# Mutating a minibinder against a bacterial sugar phosphate isomerase/epimerase

The target is a bacterial sugar phosphate isomerase/epimerase, or possibly one domain of it. Its binding site spans helices, strands and proline-containing loops, and a 75-residue minibinder meets it mainly through its own third and fourth helices.

Target sequence: MEILCSYCSAAKRLDEGPLPAIERYRSERLRALWRRGAASGTPLHILSGQFGLLTTASPIPWYDHLLDAREVDAMAARVAQDLRVLGVTAVRYHTASPEEAPDTAPYLAVMRAACAEAGVELTVVELEGDPE

Starting binder: VKKKRYSEEEIRELVREIARMSPEERRRLLREIYEEYGREALLQFLEFDGGPMSKEEREKFFEVYDFVLRFLRSQ

Backbone model:
């Protein structure tokens, strides 16, 4: 299975209890990618700095965590397992350039390491527009 | 395995049915789907957002979501 993927968002709904990941994140970037994937039959998955690789439906609580460079190895191992469980074979990972958005660098490192470990084909696609 | 593509309404109905089942009944059904249609049929439950749902409907959906994910992890 091929997926679209992008990193999560700091802007989140504050609702108590779990929400589907696509509803938890207040991100037009993720919604635009979700619509693009729906049009082409390619599901969107979301890389969470807290929870690993999420589907748009994954139940998640509110949380406040920015993935740190020190966490990359552990998260990459988790995401590699997530890729295997979900049967993912190819990822098109959409990200802002780490040069322009440094907070995205640990997420990109996780995706590269996780896909390498799981034997998943990775294509990195630079986002245009708002990195949020 | 045979190919299976559920409609949105089929997923909604199956989620409601599974939510009413015992854990043993759930495992039996998911095993049958998995053996006949494979992992890709069950992944549709994980990718389905269901559109607008009440709090109660959402809780049932998440319970089924978690059960399907645990089943897939055990395969």
């Amino acid at each position: 299975m091929e997926i679209l993927c992008s990193y999560c968002s700091a802007a989140k709904r504050l609702d108590e209890g779990p929400l589907p990941a696509i509803e938890r994140y207040r991100s037009e970037r993720l919604r635009a990618l979700w619509r693009r994937g729906a049009a082409s039959g390619t599901p969107l998955h979301i890389l969470s700095g807290q929870f690993g690789l999420l589907t748009t439906a994954s139940p998640i609580p509110w949380y406040d965590h920015l993935l740190d460079a020190r966490e990359v190895d552990a998260m990459a191992a988790r995401v590699a397992q997530d890729l295997r469980v979900l049967g993912v074979t190819a990822v098109r990972y959409h990200t802002a350039s780490p040069e322009e958005a440094p907070d995205t660098a640990p997420y990109l490192a996780v995706m590269r390491a996780a896909c390498a470990e799981a034997g998943v084909e990775l294509t990195v696609v630079e986002l245009e527009g708002d990195p949020e | 395995v045979k190919k299976k593509r559920y409609s949105e309404e089929e997923i909604r109905e199956l989620v409601r049915e599974i939510a009413r089942m015992s854990p043993e009944e759930r495992r039996r059904l998911l095993r049958e789907i998995y053996e006949e249609y494979g992992r890709e049929a069950l992944l549709q439950f994980l990718e389905f957002d269901g559109g607008p749902m009440s709090k109660e409907e959402r809780e049932k959906f998440f319970e089924v979501y978690d059960f399907v994910l645990r089943f897939l992890r055990s395969q």

All structures and changes in binding described here are predicted, not measured. Every mutation is in the binder, and each variant is made from and compared with the incumbent, the best design so far.

## Phe62 to Glu

Is predicted binding lower or higher after Phe62 to Glu? Much lower. In the incumbent, this fourth-helix ring rests on the target's Pro18, Leu19, Pro20 and Pro59. With glutamate, no reliable complex emerges, probably because a charge suits this nonpolar patch poorly.

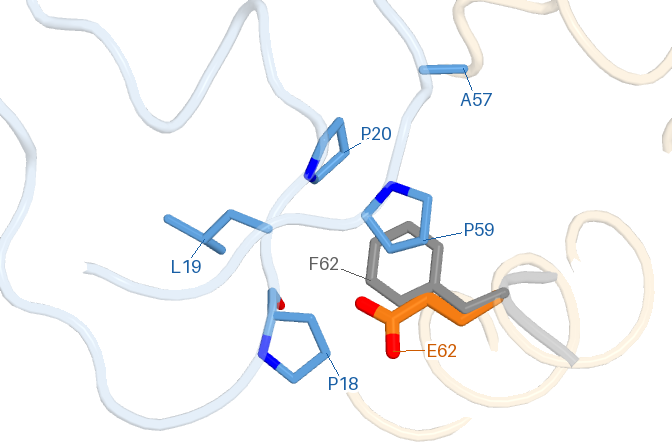
Phe62 to Glu, overlaid on the earlier pose near target Pro18, Leu19, Pro20 and Pro59, with the old side chain gray, the new orange and the target blue. Only one of the repeated predictions is pictured each time, with dashes for its possible hydrogen bonds; some don't hold up in repeat predictions, and the text doesn't count them.

## Glu47 to Lys, Arg58 to Glu

Do Glu47 to Lys and Arg58 to Glu make a better, worse or equivalent binder? A far worse one is predicted, with no dependable placement. Glu47 only grazes the target's Met1 and Pro43, but Arg58 lies against target Pro20 and forms a salt bridge with Glu23. Reversing that charge could create repulsion, though neither mutation is isolated.

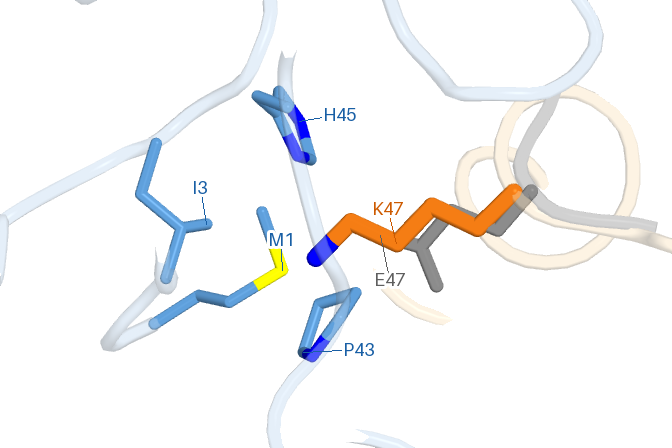
Glu47 to Lys, overlaid on the earlier pose near target Met1, Ile3, Pro43 and His45.

## Phe48 to Val, Arg73 to Trp

What is the computed outcome of Phe48 to Val with Arg73 to Trp? A large reduction, leaving the docking uncertain. The incumbent's loop residue Phe48 brushes target Ala57, while Arg73 leans on target Val85. Either the smaller loop residue or the bulky, uncharged tryptophan could be responsible.

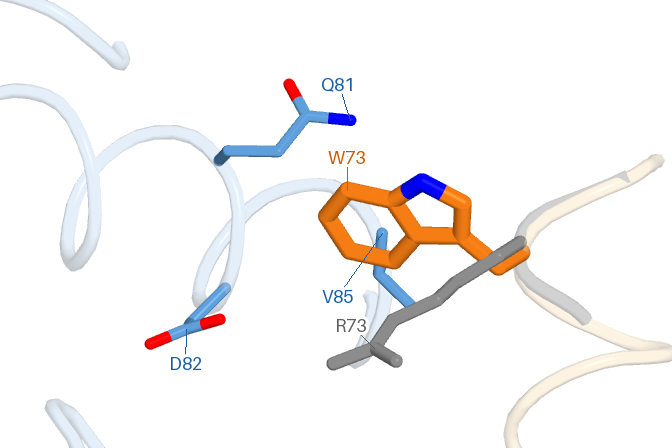
Arg73 to Trp, overlaid on the earlier pose near target Gln81, Asp82 and Val85.

## Phe48 to Ile, Leu72 to Glu

With Phe48 to Ile and Leu72 to Glu, would the modelled complex be more or less stable? Much less stable, with no settled arrangement. The original residues hardly reach the target's Ala57 and Val85, respectively, so direct contacts do not explain the loss.

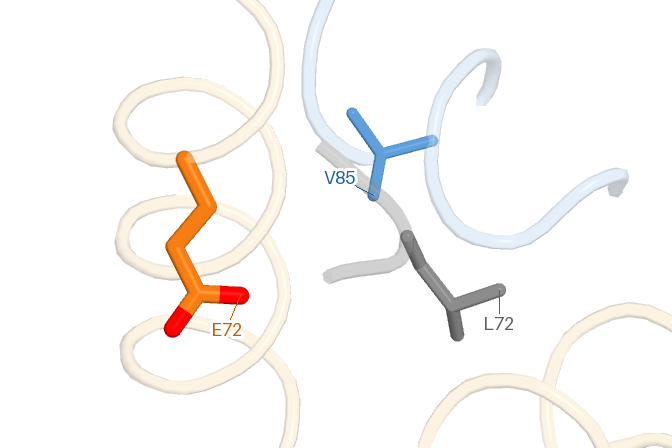
Leu72 to Glu, overlaid on the earlier pose near target Val85.

## Phe62 to Met

Does Phe62 to Met lower or raise predicted binding? It lowers it sharply, and the binder's position becomes unclear. Methionine is nonpolar but flexible, which suggests that the target's Leu19 and neighboring prolines need a broad, flat ring as well as hydrophobicity.

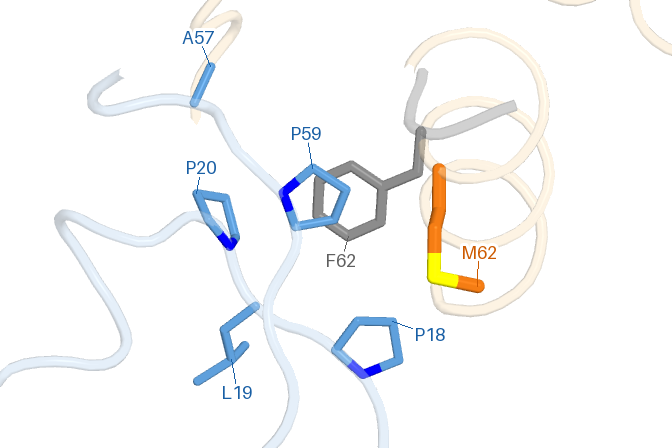
Phe62 to Met beside target Pro18, Leu19, Pro20 and Pro59.

## Arg58 to Asn

Is the binder better, worse or equivalent with Arg58 to Asn? Far worse in the prediction, which yields no trustworthy complex. Short, neutral asparagine cannot form a salt bridge with target Glu23 and offers less surface to Pro20. This fourth-helix position appears to need arginine's reach, its charge, or both.

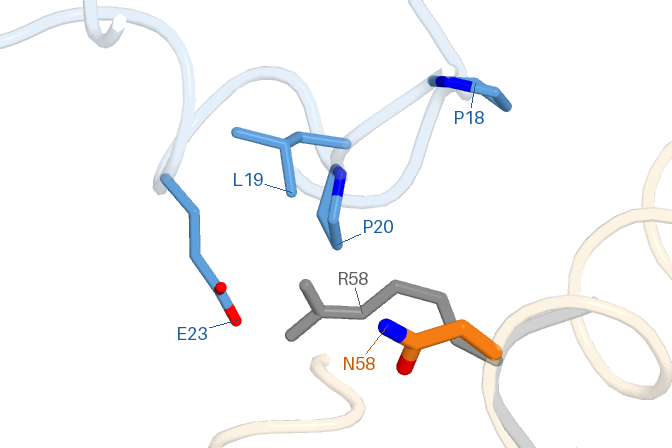
Arg58 to Asn, overlaid on the earlier pose near target Pro20 and Glu23.

## Phe62 to Val

What does Phe62 to Val do to computed binding? It reduces it greatly, and no clear binding mode remains. Valine is probably too small to cover the four target residues beneath the ring, and its branched shape also favors helices less.

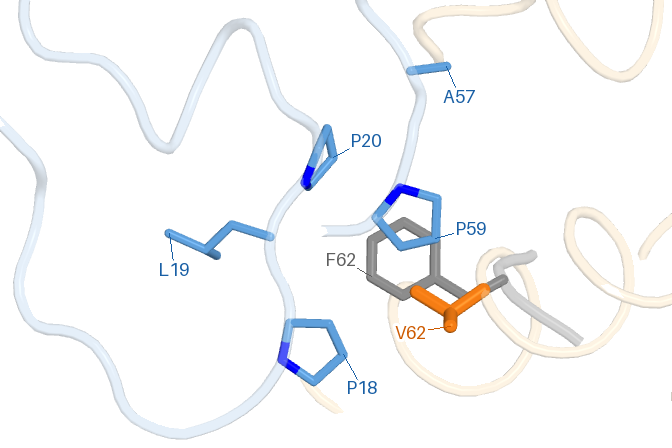
Phe62 to Val beside target Pro18, Leu19, Pro20 and Pro59.

## Arg39 to Met, Tyr65 to Ala

Would Arg39 to Met and Tyr65 to Ala make the complex more or less stable? Much less stable, by prediction, and its geometry is uncertain. Arg39, in the third helix, hydrogen-bonds to the backbone of target Val85. Tyr65, in the fourth, hydrogen-bonds to target Thr55 and Ser58 and covers Ala57 through Pro59. Neither new side chain can make those bonds, so both may contribute.

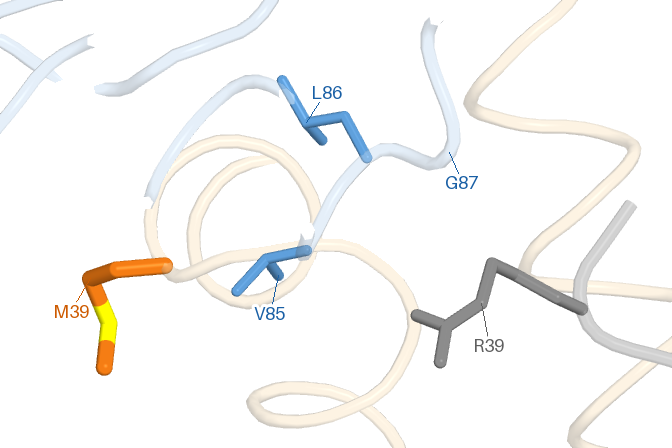
Arg39 to Met, overlaid on the earlier pose near target Val85, Leu86 and Gly87.

## Leu72 to Arg

Is expected binding lower or higher after Leu72 to Arg? Much lower, with no convincing placement. Leu72 only skims target Val85, which hardly accounts for this. The leucine may instead support the binder's own helix packing, a job a charged residue would do poorly.

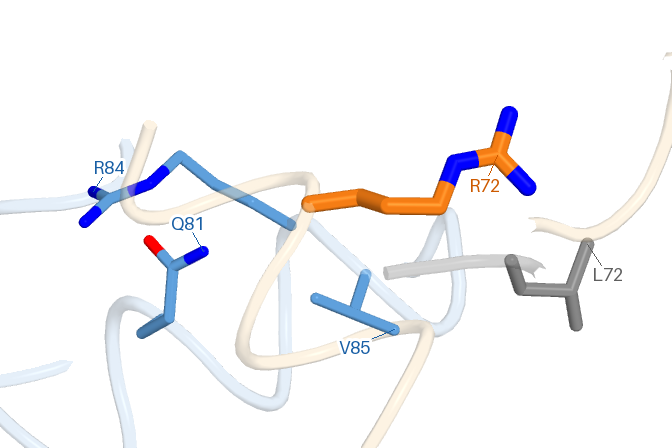
Leu72 to Arg, overlaid on the earlier pose near target Gln81, Arg84 and Val85.

## Phe61 to Asp, Tyr65 to Phe

How do Phe61 to Asp and Tyr65 to Phe rate: better, worse or equivalent? Predicted binding is far worse, and the docking is unresolved. Aspartate puts a charge where Phe61 covers target Ala57. Phenylalanine at 65 keeps the ring but lacks the hydroxyl for bonding to target Thr55 and Ser58. The two effects cannot be separated here.

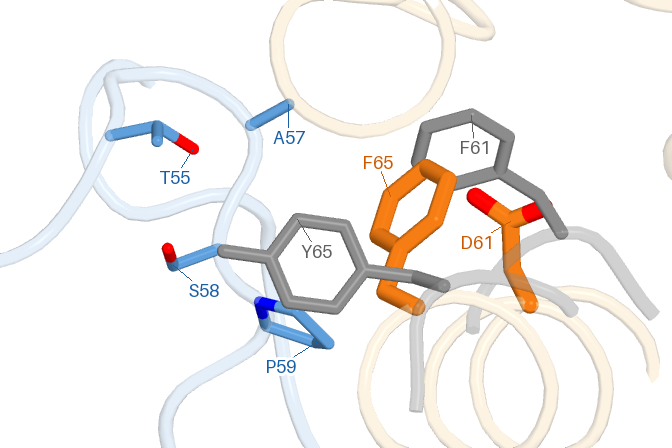
Tyr65 to Phe and Phe61 to Asp beside target Thr55, Ala57, Ser58 and Pro59.

## Asp49 to His, Lys60 to Glu

What is the predicted outcome of Asp49 to His with Lys60 to Glu? An improvement, and this variant becomes the incumbent. Asp49, in a loop, rests against target Trp34, whereas histidine only grazes it. Position 60 has no lasting target contact before or after. The contacts do not explain the gain, and neither mutation can claim it alone.

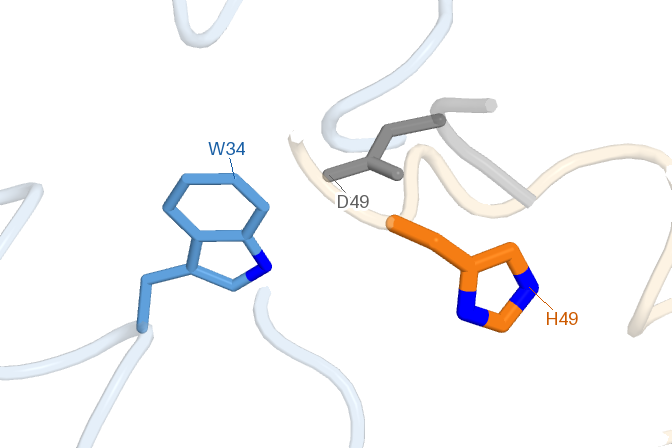
Asp49 to His beside target Trp34.

## Leu43 to Glu, Asp66 to Ser

With Leu43 to Glu and Asp66 to Ser, is the modelled complex more or less stable? Much less stable, with no reliable fit. The binder's Leu43 nestles against target Met1 and Leu86, while Asp66 scarcely meets target Pro59. Placing a charge among nonpolar side chains is the likelier cause, though it is not tested alone.

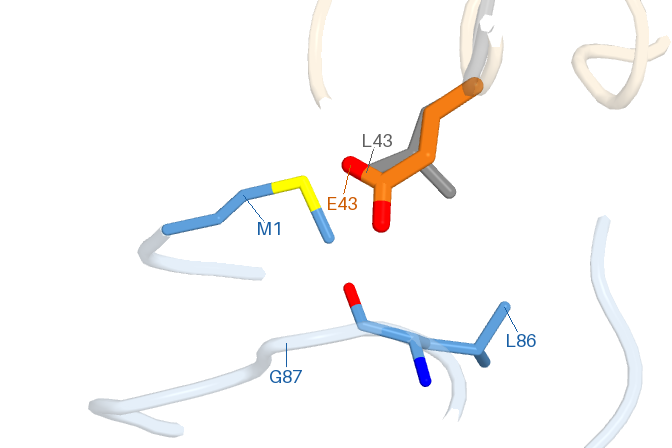
Leu43 to Glu, overlaid on the earlier pose near target Met1, Leu86 and Gly87.

## Phe62 to Val, with His49 and Glu60 present

Is predicted binding lower or higher after Phe62 to Val in this incumbent? Much lower. This time the binder docks, and valine keeps contact with target Pro18 and Pro59 but loses Leu19 and Pro20. That supports the idea that it is too small for the patch.

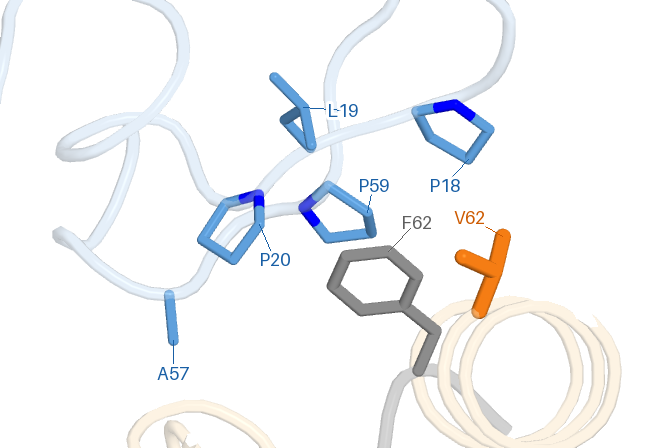
Phe62 to Val beside target Pro18, Leu19, Pro20 and Pro59.

## Leu69 to Glu, Arg70 to Asp

Do Leu69 to Glu and Arg70 to Asp give a better, worse or equivalent binder? A better one is predicted, and both are carried forward. Leu69 lightly touches target Val85 and Leu86, while Arg70 and both new residues make no persistent target contact. Nearby, the binder's Arg73 gains a salt bridge with target Asp82, so the pair may help indirectly.

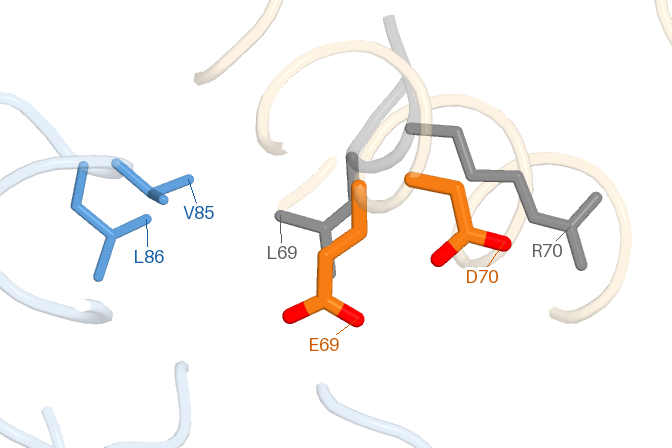
Leu69 to Glu and Arg70 to Asp beside target Val85 and Leu86.

## Glu47 to Tyr

What is the computed effect of Glu47 to Tyr? An improvement, giving a new incumbent. Glutamate at this third-helix position already lies against target Pro43 and Thr55. Tyrosine keeps both contacts and adds packing and a hydrogen bond with target His45, while the binder's Arg39 gains contact with target Leu86. A ring with a polar tip seems well suited to this partly polar surface.

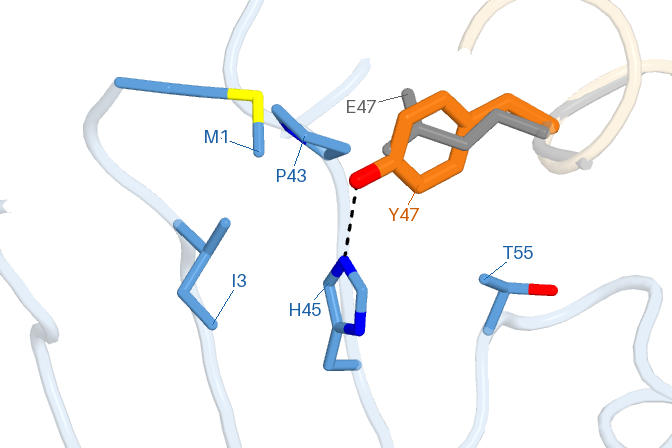
Glu47 to Tyr beside target Pro43, His45 and Thr55.

## Phe48 to Asp, Leu72 to Gln

Would Phe48 to Asp and Leu72 to Gln leave the complex more or less stable? Much less stable in the prediction, with no well-defined pose. The slight original contacts with target Ala57 and Val85 explain little. Both mutations make a hydrophobic position polar, which might unsettle the binder's fold.

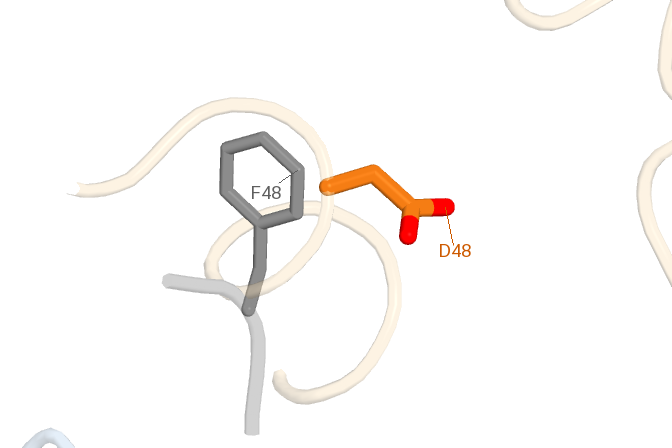
Phe48 to Asp, overlaid on the earlier pose, with no target residue close enough to draw.

## Leu72 to Arg, Arg73 to Lys

Is expected binding lower or higher after Leu72 to Arg and Arg73 to Lys? Much lower, and the placement is doubtful. Arg73 pairs with target Asp82 and rests on Val85, and lysine at least preserves its charge. Leu72 to Arg is heavily penalized by itself in the starting design, so lysine need not be the cause.

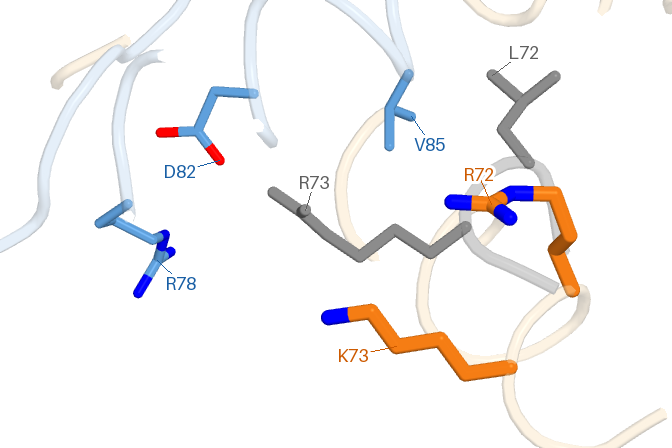
Arg73 to Lys and Leu72 to Arg, overlaid on the earlier pose near target Arg78, Asp82 and Val85.

## Phe62 to Met, Tyr65 to Ser

Are Phe62 to Met and Tyr65 to Ser better, worse or equivalent for binding? Far worse, as computed, with no credible docking. Both rings that meet target Pro59 disappear. Methionine is already disfavored alone, and serine's hydroxyl probably sits too close to the helix to reach target Thr55 and Ser58.

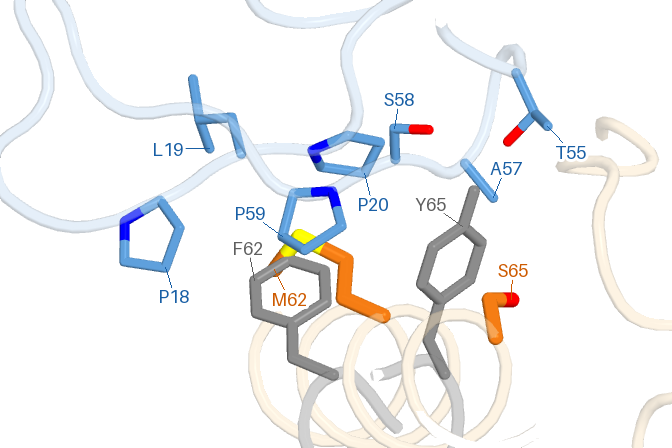
Phe62 to Met and Tyr65 to Ser beside target Pro18 through Pro20, Thr55 and Ala57 through Pro59.

## Arg39 to Tyr, Phe62 to Tyr

What is the predicted outcome of Arg39 to Tyr with Phe62 to Tyr? A large reduction. Tyr39 loses arginine's hydrogen bond and packing with target Val85, and merely brushes Leu86 and Gly87. Tyr62 gains a hydrogen bond to the backbone of target Pro18 and keeps packing on Pro18 and Pro59, but leaves Leu19 and Pro20. The binder's Arg58 also loses target Pro20 and Glu23. One new bond apparently cannot repay these losses.

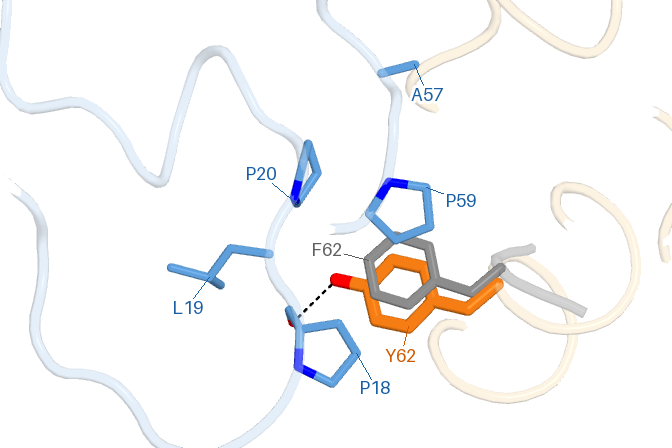
Phe62 to Tyr beside target Pro18, Leu19, Pro20 and Pro59.

## The resulting design

The best design carries Glu47 to Tyr, Asp49 to His, Lys60 to Glu, Leu69 to Glu and Arg70 to Asp. It is predicted to bind far better than the start, with a confidently modelled interface. In this complex, His49 lies against target Trp34, Thr56 and Ala57 and hydrogen-bonds to Thr56.

Final binder: VKKKRYSEEEIRELVREIARMSPEERRRLLREIYEEYGREALLQFLYFHGGPMSKEEREEFFEVYDFVEDFLRSQ

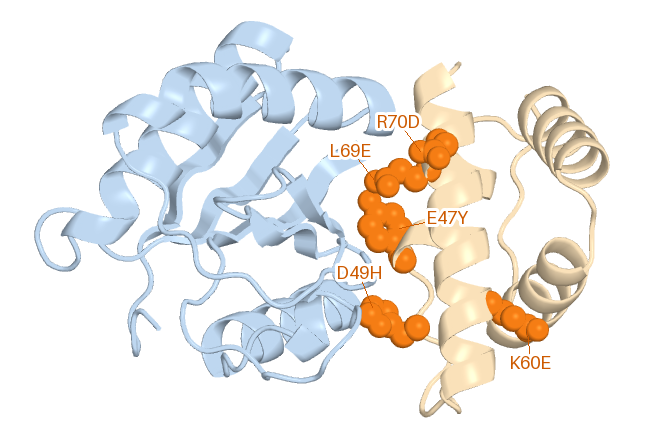
The whole final complex, with the target pale blue, the binder pale orange and the mutated side chains as orange spheres.

## What this target wants

The predictions favor aromatic side chains at the heart of the interface. Binder Phe62 covers target Pro18, Leu19, Pro20 and Pro59, and Tyr47 adds packing and a hydrogen bond at target His45. Binder Phe61 and Tyr65 cover the target loop around Ala57, though they are only mutated in pairs.

Around these, the models favor binder Arg58 opposite target Glu23. They also retain binder Arg39 at the backbone of target Val85, Arg73 at Asp82, nonpolar Leu43 against Met1 and Leu86, and a backbone hydrogen bond from binder Leu46 to target Thr55. His49 with Glu60, and Glu69 with Asp70, are supported only as pairs.

The predictions argue against smaller, flexible or charged replacements for Phe62, and against giving up Arg58. Light contact is no guarantee that a position is free to change: every variant that replaces binder Phe48 or Leu72 is predicted to bind far worse.